# Binder design against a colicin D immunity protein domain-containing protein

The target is a colicin D immunity protein domain-containing protein from *Steroidobacter agaridevorans*.

Target sequence: MCGDDLKELLESMRGFVDGRLPAEEFADRYQVLWKRLRDSRSMESLNPYLQRAIDVVFTAIDDADSPIHGRSLNSCEAQLRHDVSVVLSVIDGVEPDQSRM

Starting minibinder: MMTEEEVKKEFIKEARREIKRIPREEDRPEVYRILLKLVREFAKKYGVPEKELLFIMLELMDEYFKNR

This is the structural model for those sequences.
Amino acid sequence: MCGDDLKELLESMRGFVDGRLPAEEFADRYQVLWKRLRDSRSMESLNPYLQRAIDVVFTAIDDADSPIHGRSLNSCEAQLRHDVSVVLSVIDGVEPDQSRM
Amino acid sequence: MMTEEEVKKEFIKEARREIKRIPREEDRPEVYRILLKLVREFAKKYGVPEKELLFIMLELMDEYFKNR
Repeated sequence: MCGDDLKELLESMRGFVDGRLPAEEFADRYQVLWKRLRDSRSMESLNPYLQRAIDVVFTAIDDADSPIHGRSLNSCEAQLRHDVSVVLSVIDGVEPDQSRM
Repeated sequence: MMTEEEVKKEFIKEARREIKRIPREEDRPEVYRILLKLVREFAKKYGVPEKELLFIMLELMDEYFKNR
């Protein structure tokens, strides 16, 4: 069950990058799943680079949705999608798969 | 014209400088924000893939938190 939250979190990132999820729905889903992982203590058992990558996305979402600074998910959507796509490519590169030469 | 390896060395130098300027515990999200911006700036300026600079950023962040 805890592994399902990580899987859903990564799926939400992919859906957002592919244009299947709007930014607001992605942000809401991501923040719920991220907090579940943190609160269940499952995050501590993750690959350290995966932990940092997930934190980067959470921070990017929080920074994009900052009404005090005049930013909104809608106005920052293109930049956020790009940042998430870069993080996904790094996550894919960290997977333990020796066939990637 | 800098090689990709020379760009990475310069990125590490700048990233470490930025990390040292920020208080370690209260401004942790600020460190992420600044380094993400640096990744984008270096990739755009020198044409190095963002994913390679982001990986380096994650390594530096891991070092930073281990040495607190």

All structures and binding outcomes here are computed predictions, and none comes from an experiment.

## 1. L36I/M57L

Swapping L36I/M57L into the starting binder lowers predicted affinity. Originally, L36 in helix 2 rests against target V56, which M57 in helix 3 only grazes. The mutant cannot be placed reliably on the target. Both swaps conserve hydrophobicity, so side-chain shape may matter here, and the starting design remains the current lead.

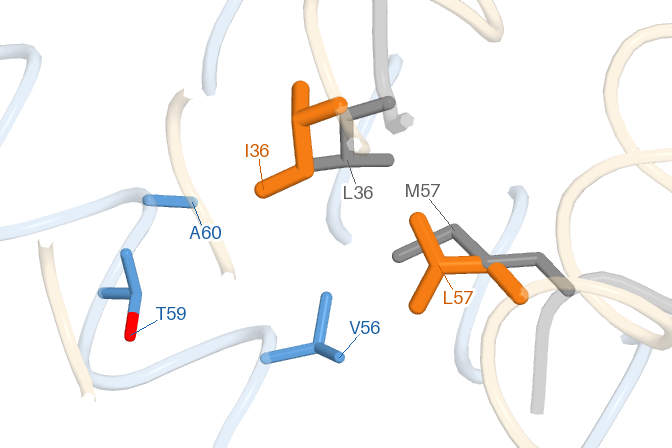
L36I/M57L near target V56, T59 and A60, with old side chains gray, new ones orange and target residues blue. Only one of the repeated predictions is pictured each time, with dashes for its possible hydrogen bonds; only those that persist from model to model count as bonds in the text.

## 2. L36F/E50N

L36F/E50N is predicted to be deleterious. It enlarges the side chain facing target V56 and shortens binder E50, which hydrogen-bonds to target H82 and lies against V86. Asparagine may lack the reach for those contacts, but the mutant has no dependable binding geometry, and neither swap can be singled out.

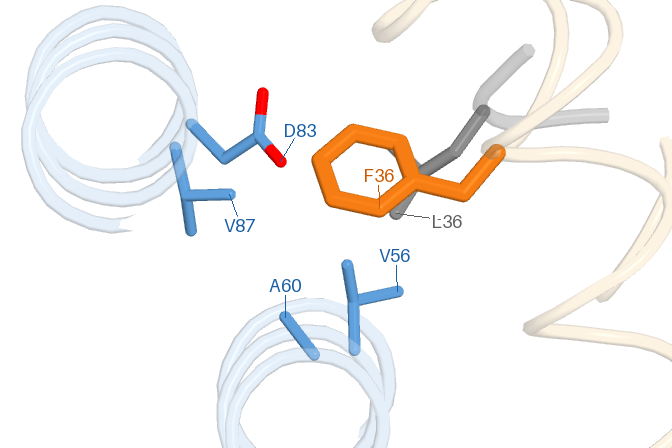
L36F beside target V56, A60, D83 and V87.

## 3. K51A/L58K

The model finds K51A/L58K less likely to bind. Binder K51 only brushes the target, whereas L58 packs against target R52 and A53. No convincing complex emerges. Lysine at 58 would bring positive charge to a nonpolar contact beside an arginine, a plausible source of the loss.

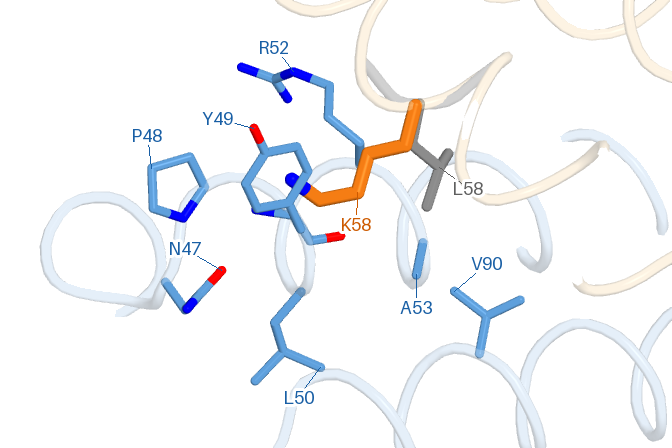
L58K near target Y49, R52 and A53, with the mutant overlaid on the earlier design's pose.

## 4. Y32W/L58E

With Y32W/L58E, predicted affinity falls. Binder Y32 lies across target D55, V56 and T59; the mutant's placement is uncertain. Tryptophan may crowd that surface. Glutamate at 58 could in principle pair with target R52, so this result suggests that complementary charge may not replace leucine's packing.

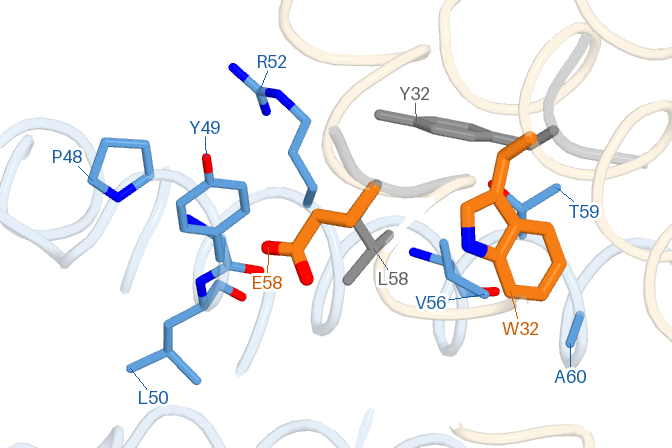
Y32W/L58E near target Y49, R52, V56 and T59, with the mutant overlaid on the earlier design's pose.

## 5. Y32E/F55V

Predicted affinity is lower for Y32E/F55V, and again no reliable complex forms in the model. Glutamate at binder position 32 would face the like charge of target D55, while valine at 55 may be too short to replace phenylalanine's contact with target V94. Either could contribute.

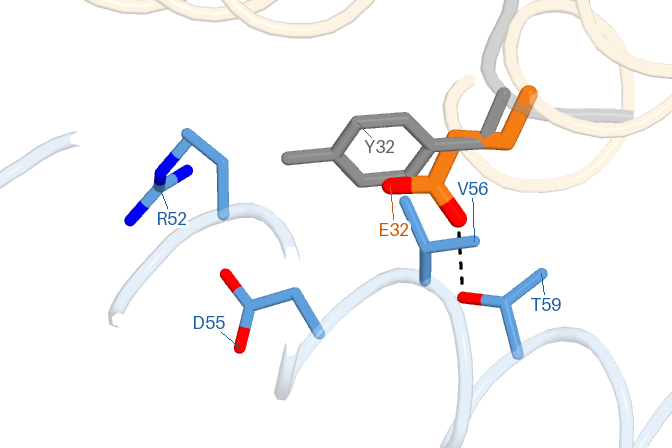
Y32E beside target R52, D55, V56 and T59.

## 6. K51E/F55M

K51E/F55M is predicted to be beneficial and becomes the current lead. Both swaps lie in helix 3. E51 settles against target S89 and V90, which lysine only skimmed. M55 gives up phenylalanine's contact with target V94 for packing on Y49 and V90, plus a backbone hydrogen bond to Y49. Closer engagement around V90 may explain the pair's advantage.

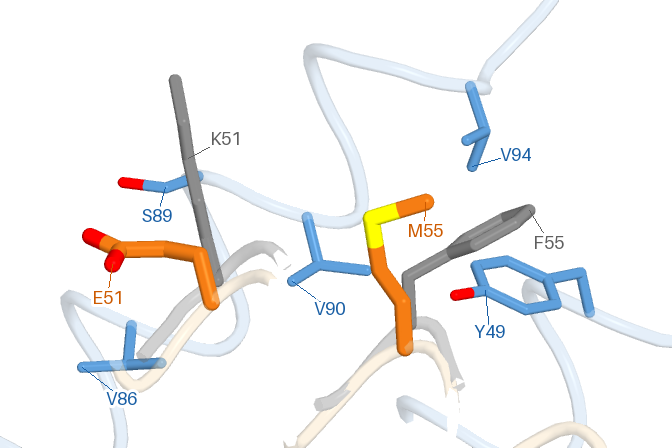
K51E/F55M among target Y49, V86, S89, V90 and V94.

## 7. R33Q/E50I

Predicted affinity falls sharply with R33Q/E50I. In the current lead, binder R33 touches target D63 and E50 hydrogen-bonds to target H82. The mutant removes the charge from both positions and cannot be docked with confidence. Losing polar contacts on both helices at once may be costly, as may β-branched isoleucine within a helix.

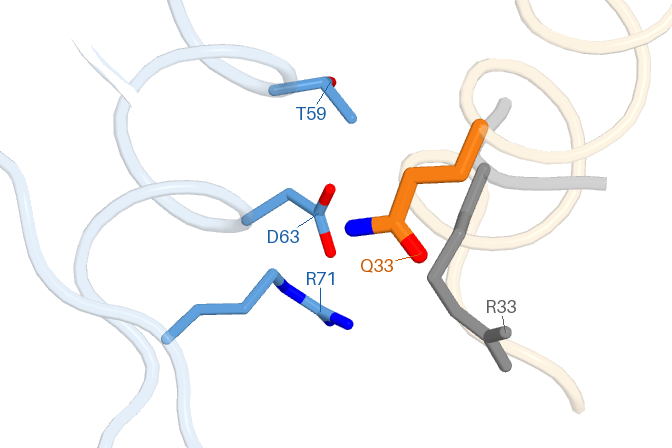
R33Q near target T59, D63 and R71.

## 8. L36F/R40K

Predicted affinity rises with L36F/R40K, the new current lead. Where L36 only grazed target D83, F36 packs against both V56 and D83. K40 retains arginine's salt bridge to D83 but drops its contact with target Q79. Nearby, binder Y32 gains a hydrogen bond to target D55, and R33 a salt bridge to target D62.

The ring probably fills this space better. Since L36F also appeared in the second mutant, its effect seems to depend on the accompanying residues.

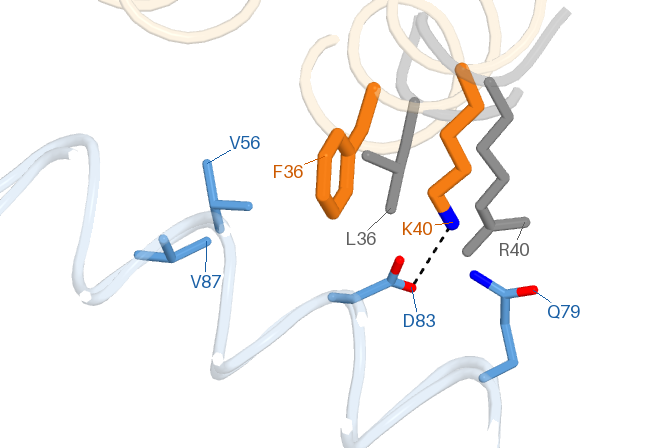
L36F/R40K beside target V56, Q79, D83 and V87.

## 9. Y32S/R33L

Y32S/R33L is predicted to be roughly neutral, leaving the current lead in place. Serine loses tyrosine's hydrogen bonds to target R52 and D55 and most of its packing. L33 still touches target T59 and D63, without arginine's salt bridges. New contacts from binder F36 to target V87 and binder M61 to target V56 may compensate, suggesting that these polar bonds are replaceable.

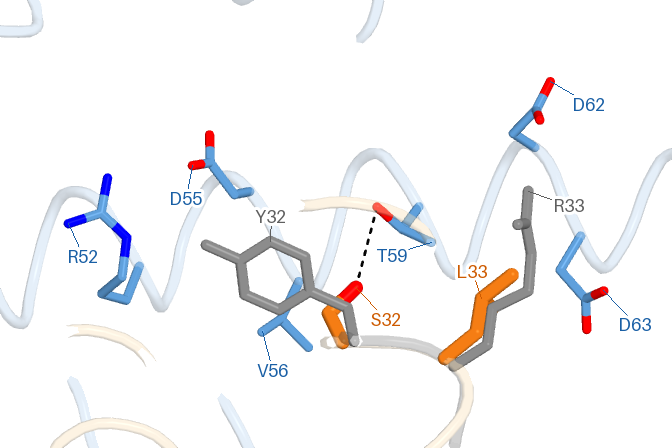
Y32S/R33L facing target R52, D55, T59, D62 and D63.

## 10. M1S/P29L

M1S/P29L is more likely to bind, by the model, and is carried forward. The binder's first residue makes no lasting target contact in either form. In helix 2, P29 barely reaches target T59, whereas L29 packs against F58 and T59. This added hydrophobic contact is the likelier explanation, and the gain comes despite binder M55 losing its backbone hydrogen bond.

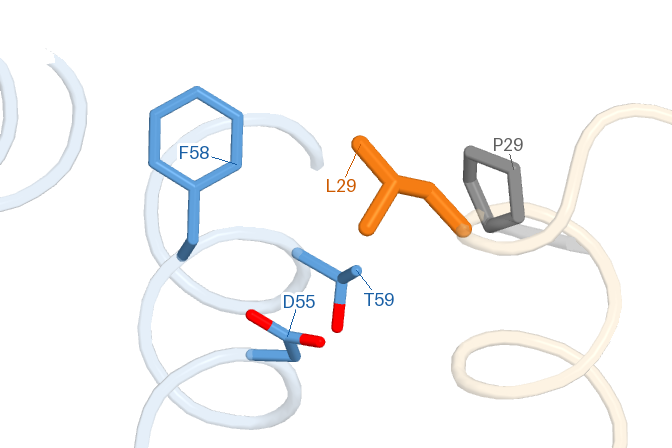
P29L beside target D55, F58 and T59.

## 11. E4L/R28A

Predicted affinity is higher for E4L/R28A, which takes over as the current lead. Neither position, in helix 1 and helix 2 respectively, steadily contacts the target before or after. Binder Y32 gains a hydrogen bond to target R52, and M61 now packs against that arginine. The effect appears indirect, and the swapped residues' contacts do not explain it.

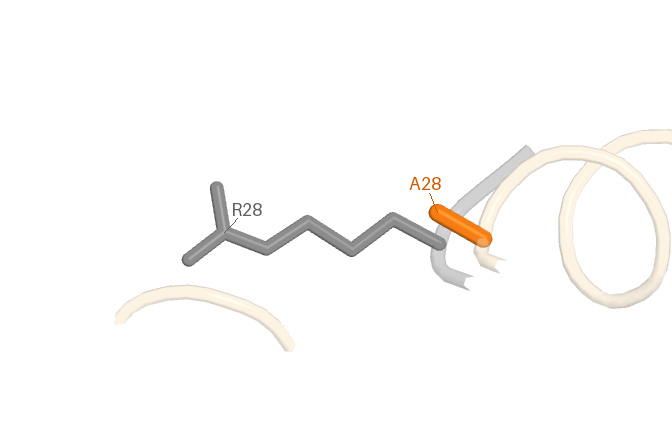
R28A, with no target residue close enough to be drawn.

## 12. E51K/L58D

E51K/L58D is predicted to be strongly deleterious. In the current lead, E51 lies against target V86, S89 and V90, and L58 against Y49, R52 and A53; the mutant has no trustworthy pose. Lysine at 51 was compatible with the starting complex, so suspicion falls mainly on aspartate. Every mutant with a charge at 58 has fared poorly, consistent with a site that needs nonpolar packing.

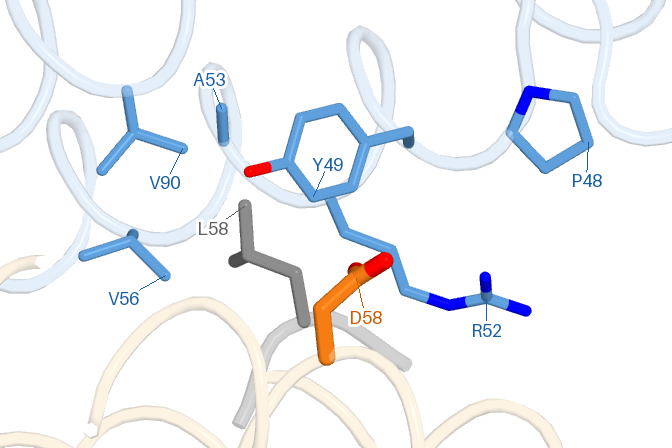
L58D near target Y49, R52, A53 and V56.

## 13. R33K/E50M

Predicted affinity is essentially unchanged by R33K/E50M, which is not retained. R33 only brushes target D63 in the current lead, while K33 packs against T59, D62 and D63 and forms a salt bridge with D62. M50 keeps the contact with target V86, losing both the hydrogen bond to H82 and the like-charge proximity to D83. Gains and losses may cancel. The H82 bond appears dispensable here, perhaps because methionine preserves a long, unbranched side chain.

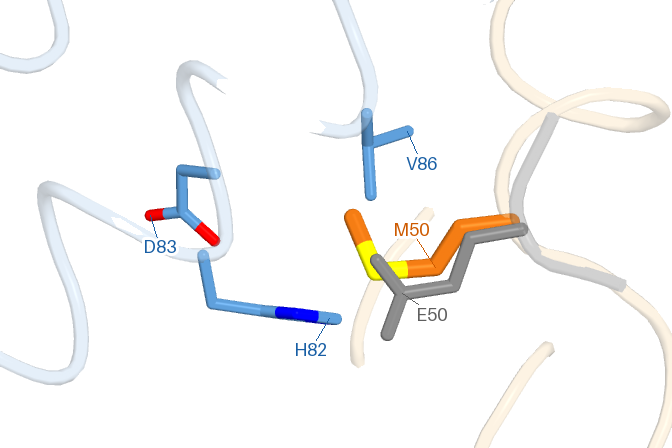
E50M beside target H82, D83 and V86.

## 14. F36W/L58F/F65R

By the model, F36W/L58F/F65R is less likely to bind. The larger side chains touch more of the target: W36 adds A60 and V87, and F58 adds V56 and V90. However, binder L54 loses target V86, and binder M61 loses target R52. R65 still lies against R52 but now brings a like charge. Repulsion or displacement by the bulkier rings could outweigh the added contacts.

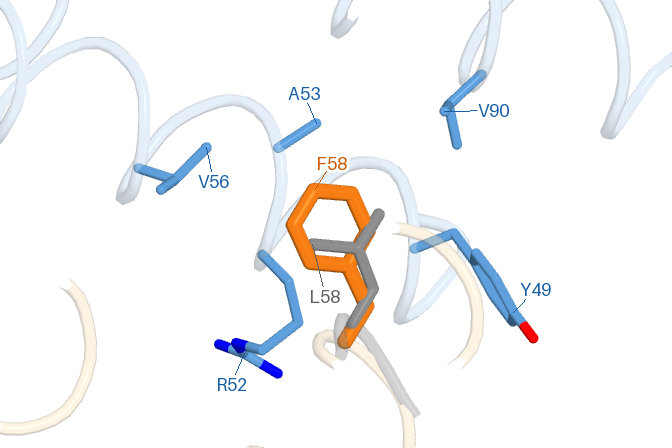
L58F among target Y49, R52, A53, V56 and V90.

## 15. Y32S/M61V/F65E

For Y32S/M61V/F65E, predicted affinity rises, and this mutant becomes the current lead. S32 gives up tyrosine's hydrogen bonds and only skims the target. V61 preserves packing on target R52, which E65 touches more lightly than phenylalanine did. Meanwhile, binder L29 gains target D55, binder R33 gains target T59, and binder D62 meets target R52. Smaller side chains may let their neighbors settle closer, and added negative charge may suit R52, though no swap is isolated.

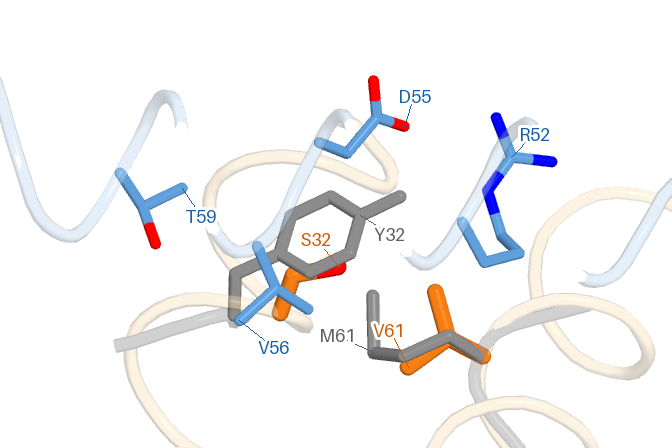
Y32S/M61V near target R52, D55, V56 and T59.

## 16. L54I/K66P

L54I/K66P lowers predicted affinity and is set aside. Binder L54 packs against target V86, V87 and V90, but isoleucine misses V87. Although binder M57 gains target V56, E50 loses its packing on target H82 and V86, and M55 loses target V90. Position 66 has no steady target contact either way. Altered branching at 54, or proline disturbing the end of helix 3, could loosen the fit.

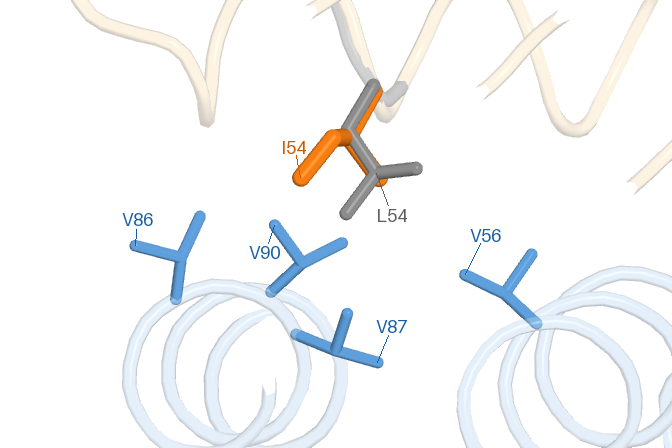
L54I beside target V56, V86, V87 and V90.

## The final design

The best design overall is the fifteenth mutant, with far higher predicted affinity than the start and a confidently modelled interface. It carries M1S/E4L/R28A/P29L/Y32S/L36F/R40K/K51E/F55M/M61V/F65E.

Final sequence: SMTLEEVKKEFIKEARREIKRIPREEDALEVSRILFKLVKEFAKKYGVPEEELLMIMLELVDEYEKNR

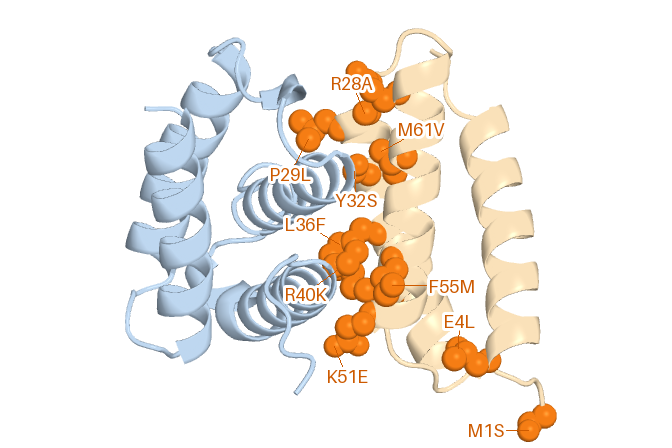
The final complex, with the target pale blue, the binder pale orange and side chains that differ from the start as orange spheres.

## What this target wants from a binder

The predictions favor hydrophobic packing from two helices, supported by complementary charges. On binder helix 2, L29 covers target W34, D55, F58 and T59, and aromatic F36 spans V56 and D83. Positive side chains suit the target's acids, with R33 pairing with D62 and D63, and K40 with D83, although the charge at 33 appears negotiable. Position 32 can be as small as serine.

On binder helix 3, the predictions favor leucine at 54, against target V86, V87 and V90, and at 58, against Y49, R52 and A53. E51 and M55 add packing around target V90. A long, unbranched side chain suits position 50, beside target V86. Binder V61 packs against target R52, and binder D62 forms a salt bridge with it.

Above all, the predictions argue against charge at binder position 58. They also discourage added positive charge near target R52, β-branching at 36, 50 or 54, and enlarging 36 and 58 together. Because every mutant combines swaps, these remain inferred preferences.